Shaping a minibinder for a peptidyl-prolyl cis-trans isomerase

Target isomerase: MSQNKNRPLSQNKNRPRLLLTSHGRAAVLSGPCAKVEPMSMEKPEIDFPGEAPDDMVIDDIVVGTGDEAKAGDTVIVHYVGVAHSSGEEFDASYNRQEPLRFRLGIGQVISGWDQGVVGMKVGGRRQLTIPPHLGYGDRGAGGVIKPGETLIFVVDLLGVR

Starting binder: MDFDRKLSKEEVEERVSDMRKFLKLNERYRKEGAESLTKEEQLFIVRFELATANAYQEVLEYVERGGDSSDEEILEEMMEFFKEMFQ

Modelled complex:
Amino acid sequence: MSQNKNRPLSQNKNRPRLLLTSHGRAAVLSGPCAKVEPMSMEKPEIDFPGEAPDDMVIDDIVVGTGDEAKAGDTVIVHYVGVAHSSGEEFDASYNRQEPLRFRLGIGQVISGWDQGVVGMKVGGRRQLTIPPHLGYGDRGAGGVIKPGETLIFVVDLLGVR
Amino acid sequence: MDFDRKLSKEEVEERVSDMRKFLKLNERYRKEGAESLTKEEQLFIVRFELATANAYQEVLEYVERGGDSSDEEILEEMMEFFKEMFQ
């Protein structure tokens, strides 16, 4: 169920949505989205929410049925990351066909992930809209992530131990 | 998925190479700006910084298991980077 069009983000119910292709280029979709969630894990579409929120926003696109990820666990994820300001994909583990393995909650990844992946269940898909202080902060990264950038990730939880 | 898999020497060498590449590219970026890097190099920095401690932890675990202690130099360099980043 929960395809979440965040209020008050939308003053126009038909505003274009951003679609990321398998080659990392963003595409603008016109009209309402009636997409049925795929049965298998495929590289996700990311809805562009309009204005950047002040706090981290967590939206479960698919609630998983497997083991729950807790702080201290080792997790394996797939993800896609988009810069909010440009709508441009800056990273996707799907493009490398190589999931990321890390220990959750101990600072191996950006803070938004350490906070946002906790509570996911295996098989789940979660969108994280991460404010800069939980991402790359005031310094940005590599010239691609500008200072003060809000990040949008969709994270698929593939395994927990 | 193998959560208990230990990295081979070759995989550890890849992680060490990635850390060295990151330190070199990040230093060039900081001194000379984004125009001194290709787009691919810029994106490498972004991807590496998403999971900044992951490669470090994997190499540290290898060394603690009695792996090649010559990798301690890159671990020290990365620790200095972490200290500067998180001040």

The binder's second helix lies across the site, placing L50 among target Y79, I110, W113 and F153, and V46 beside target F90 and V144. On the binder's N-terminal loop, F3 rests against target strands around I76 and V160.

All structures and binding effects here are computed predictions, not experimental findings. Each candidate is compared with the baseline, the best design so far. Residues belong to the binder unless marked as the target's.

1. Problem: Are F3->E, D4->S, L50->I and M85->E likely to hurt binding? Solution: Yes, predicted binding is far worse. No reliable pose emerges. Putting charge in F3's packing site and removing D4's salt bridge to target R161 are plausible causes, but no swap is tested alone.

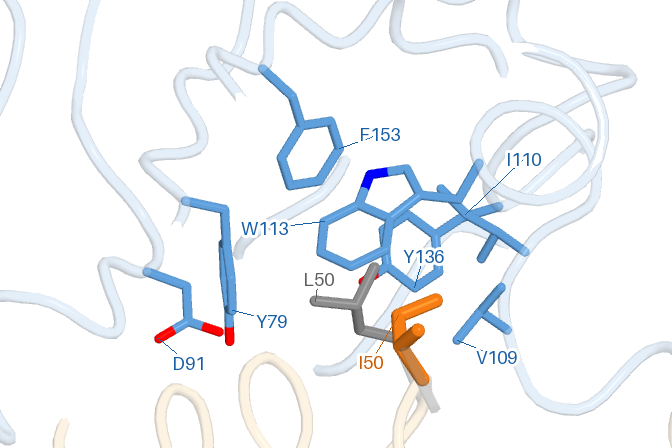
L50->I is overlaid on the earlier pose, with the old side chain gray, the new one orange and target residues, including Y79, W113 and F153, blue. Only one of the repeated predictions is pictured each time, with dashes for its possible hydrogen bonds; the text goes by what most predictions agree on, which may be fewer bonds.

2. Problem: How do I45->S and M85->L affect affinity? Solution: Predicted affinity decreases. I45 packs against target G142 and M85 against target R139, while their replacements only graze these partners. Lost packing seems to outweigh a new salt bridge from R15 to target E98.

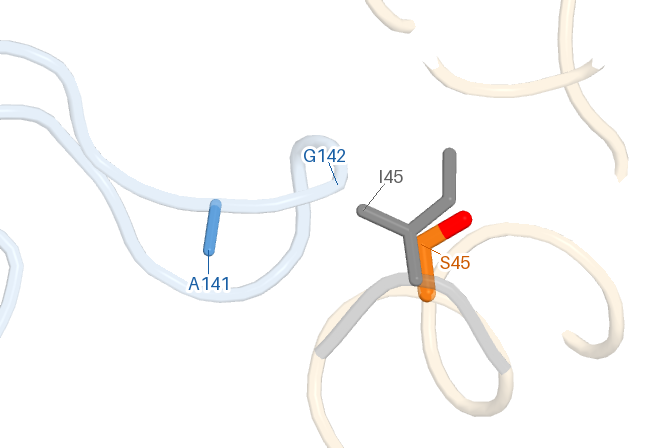
I45->S is shown beside target A141 and G142.

3. Problem: Are F3->Q and I45->F an upgrade? Solution: No, they are a large predicted downgrade. The binder cannot be placed with confidence. Glutamine may poorly replace F3's ring on the target strands, or phenylalanine may crowd target G142.

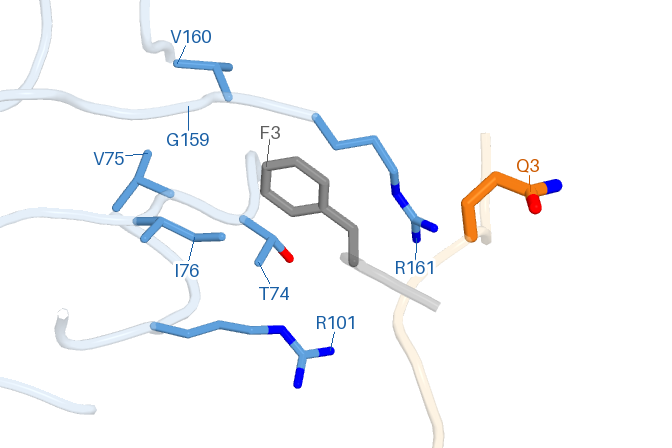
F3->Q is overlaid on the earlier pose near target T74, I76 and V160.

4. Problem: Do F3->H, Y29->T, I45->V and R47->E tighten binding? Solution: No, modelled binding is much weaker. E47 could relieve repulsion from target R96, but F3's packing and Y29's hydrogen bond to the target G143 backbone are put at risk. Without a dependable pose, the cause stays open.

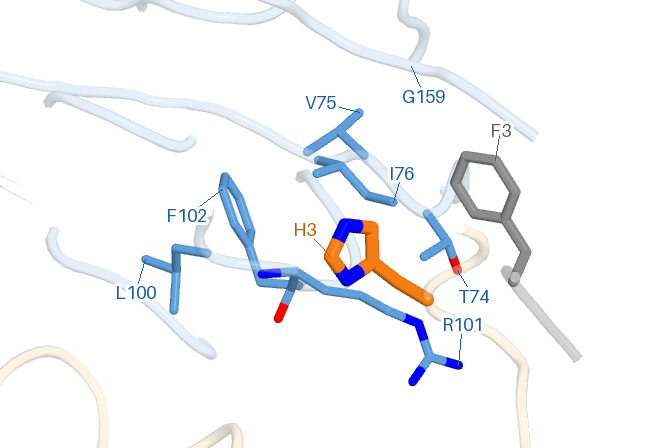
F3->H is overlaid on the earlier pose near target I76 and R101.

5. Problem: Are M1->F and E49->M likely to hurt the interaction? Solution: No, they are predicted to help. F1 keeps methionine's contacts with target I76 and L158. M49 gives up a salt bridge to target R139, keeps target Y136 and adds target A141 as the pose shifts. Better nonpolar packing may explain the gain. Both swaps enter the baseline.

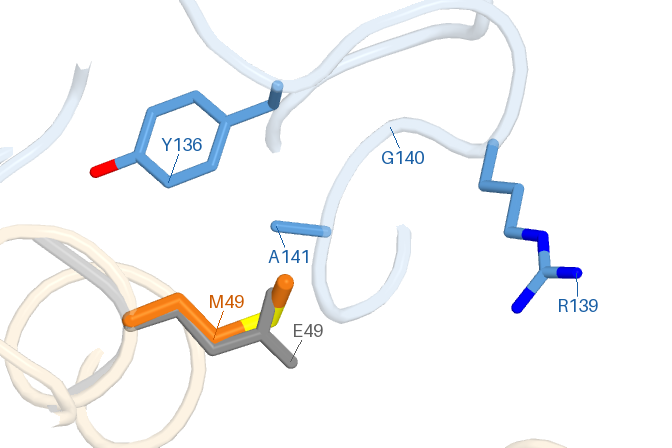
E49->M is shown with target Y136, R139 and A141.

6. Problem: What do D4->S, R47->G, L50->R and N54->Y do to affinity? Solution: Predicted affinity falls sharply. No credible pose remains. Arginine would bring charge into L50's hydrophobic pocket, and glycine can loosen a helix, so either could contribute.

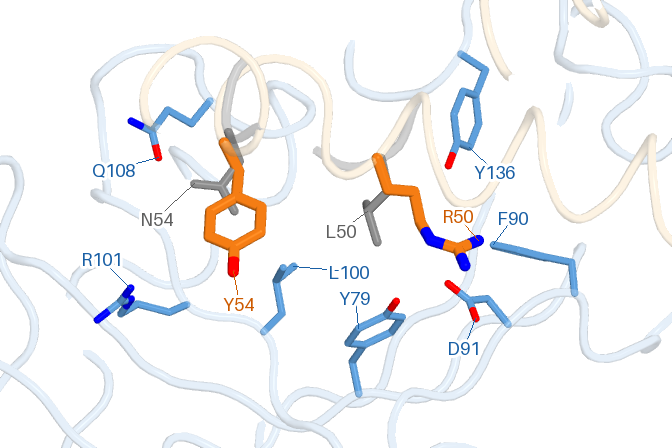
L50->R and N54->Y are overlaid on the earlier pose near target Y79, L100 and R101.

7. Problem: Do F3->L, R5->Y, A34->Q and N54->Y improve on the baseline? Solution: No, they are a large computed downgrade. In a shifted pose, Q34 hydrogen-bonds to the target G143 backbone, and Y54 lies against target R101 and F102 but lacks N54's hydrogen bond. L3 keeps none of F3's steady contacts, which may outweigh the additions.

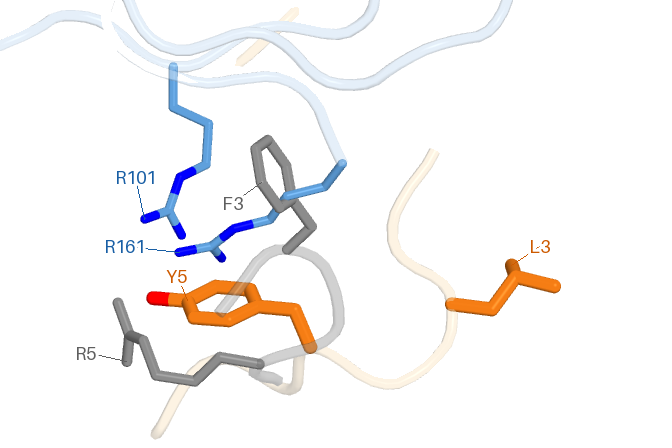
F3->L and R5->Y are shown in the new pose with target R101 and R161.

8. Problem: Is binding tighter with L43->Y, M49->E, T52->G and Y62->I? Solution: No, it is predicted to be weaker. Y43 adds a hydrogen bond to target E88, while E49 regains the salt bridge to target R139 but loses target A141. That trade, or a helix made more flexible by G52, may be responsible.

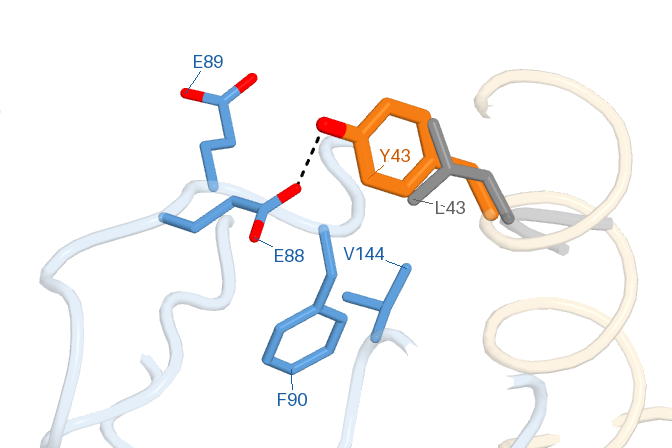
L43->Y is shown with target E88, F90 and V144.

9. Problem: Would F3->N, L50->F, A53->L and N54->R harm the interaction? Solution: Yes, they are expected to. F50 still occupies the pocket, though it leaves target Y79. The pose shifts, N3 only brushes target R161, F1 loses target I76 and D4 loses its salt bridge, suggesting that the loop's release is costly.

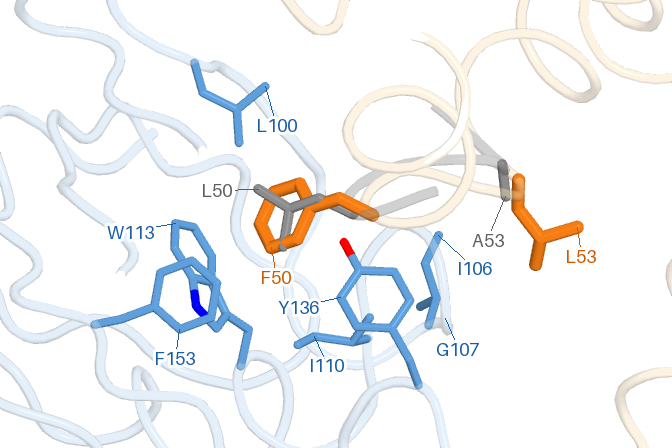
L50->F and A53->L are shown with target G107, I110, W113 and F153.

10. Problem: How does affinity respond to F3->Q, D4->E, Q42->R and E84->Q? Solution: Computed affinity decreases. The pose moves, Q3 and E4 make no lasting target contact, and R42 only skims Q42's partners, target G142 and V144. Keeping a negative charge at position 4 is apparently not enough to hold target R161.

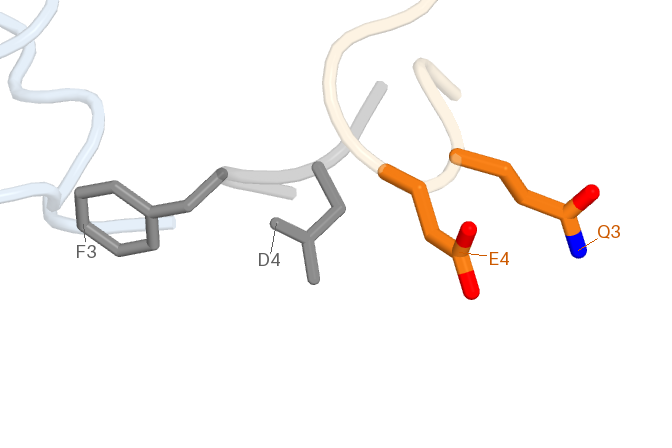
F3->Q and D4->E are shown in the new pose, with no target residue close enough to draw.

11. Problem: Are F3->W, Y29->L, M49->W and T52->H an upgrade? Solution: No, they are a predicted downgrade. In a shifted pose, W3 preserves the strand packing and H52 hydrogen-bonds to the target G107 backbone. However, L29 loses the hydrogen bond to target G143 and W49 loses target A141, possibly offsetting the gains.

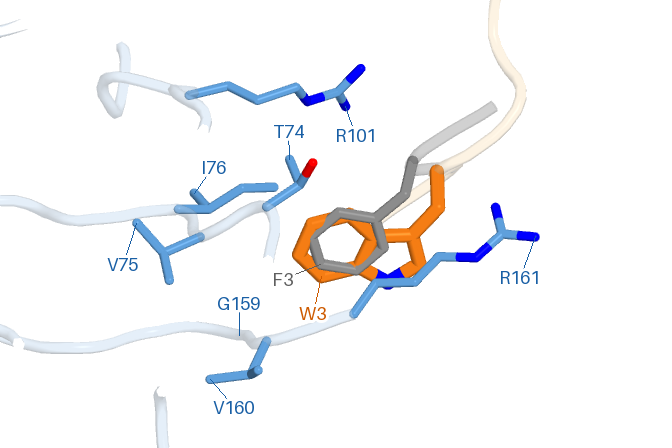
F3->W is shown with target T74, I76, V160 and R161.

12. Problem: Do D2->K, K39->R, L43->I and A51->T give tighter binding? Solution: No, predicted binding is far weaker. T51 settles against target L100, but R39 leaves target V144 and I43 nearly loses target F90 and V144. These modest changes do not fully explain so large a drop.

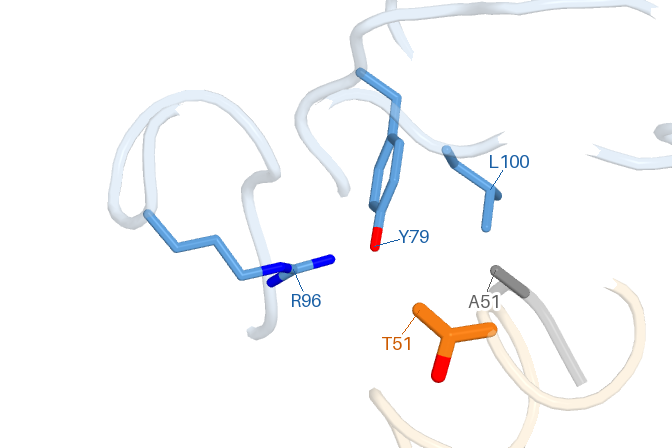
A51->T is shown in the new pose with target Y79, R96 and L100.

13. Problem: Are L43->Y, N54->Q, F82->M and M85->E likely to hurt binding? Solution: No, they are predicted to help greatly. Q54 keeps the hydrogen bond to the target R101 backbone, and its longer side chain also packs against that residue. M82 reaches target Q108, Y43 retains target F90 and V144, and E85 grazes target Y136. The added packing may help, though no swap earns sole credit. All join the baseline.

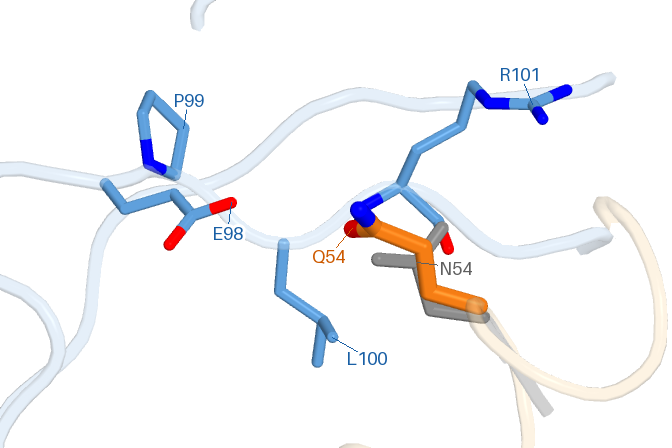
N54->Q is shown in the new pose with target L100 and R101.

14. Problem: What is the effect of Q42->F, V46->L, L50->S and Q54->E on affinity? Solution: Modelled affinity drops steeply. No trustworthy pose is found. Small, polar serine probably underfills L50's pocket, although the other swaps may share the blame.

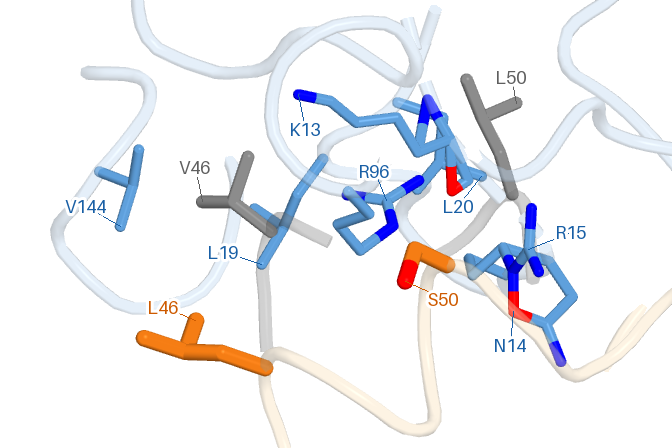
L50->S and V46->L are shown with target residues including L19, R96 and V144.

15. Problem: Do F3->I, Y29->V, Q57->M and F86->H improve on the baseline? Solution: No, the prediction is a sideways move. I3 retains much of the strand packing, so a ring seems dispensable there. V29 and H86 lose their target contacts, perhaps balanced by new salt bridges from R15 and K39 to target E98 and E88, and by less repulsion between R30 and target R139. The baseline stays.

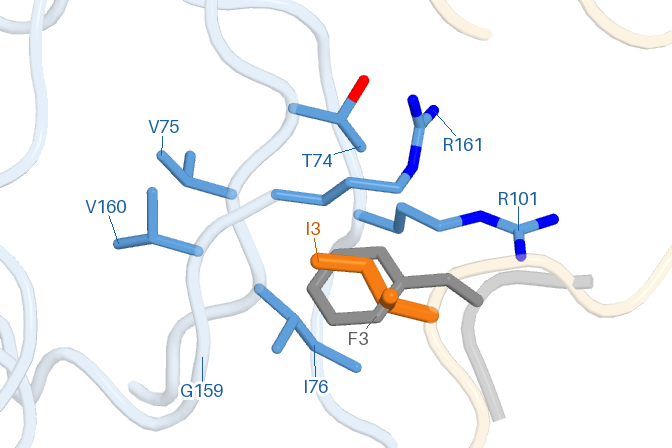
F3->I is shown with target T74, V75, V160 and R161.

16. Problem: Is binding tighter with A51->W and Q57->L? Solution: Yes, it is predicted to be tighter. Where A51 hardly reaches target L100, W51 spreads over target R96, E98, P99 and L100 and hydrogen-bonds to target Y79. L57 replaces glancing contacts with packing against target R101 and F102. The pair appears to fill unused space, and both swaps are kept.

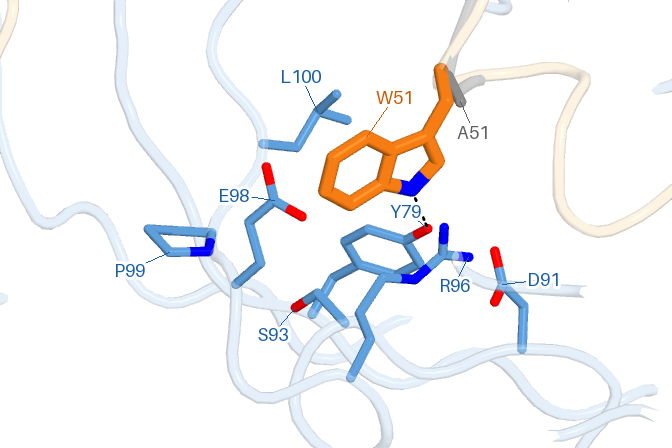
A51->W is shown in the new pose with target Y79, R96, P99 and L100.

The best design combines candidates 5, 13 and 16, has a confidently modelled interface and is predicted to bind far better than the start: FDFDRKLSKEEVEERVSDMRKFLKLNERYRKEGAESLTKEEQYFIVRFMLWTAQAYLEVLEYVERGGDSSDEEILEEMMEFMKEEFQ

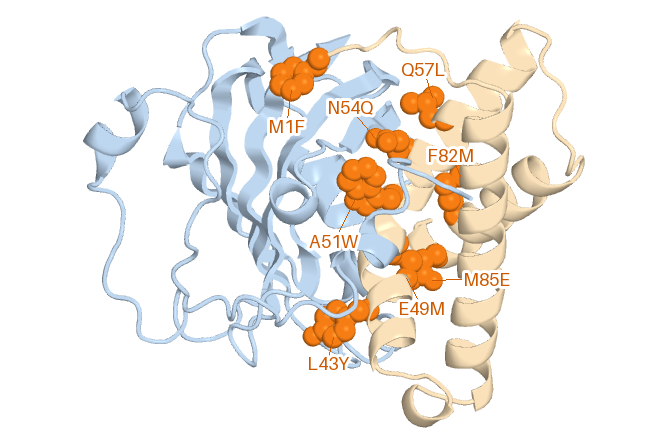
The final complex shows the target in pale blue, the binder in pale orange and the changed side chains as orange spheres.

The predictions favor a nonpolar face on the second helix: L50 in the pocket of target Y79, W113 and F153, I45 and V46 against the target loop around G142, and M49 beside target Y136 and A141. They also favor extending that face with W51 and L57, alongside Q54's hydrogen bond to the target R101 backbone and M82's packing on target Q108, although these gains come only in combinations.

On the binder's N-terminal loop, they favor F1, a hydrophobic residue at position 3 that stays seated on the target strands, and D4 paired with target R161. Judging from grouped swaps, they disfavor polar residues at position 3, replacing L50, and giving up established packing for scattered new polar contacts.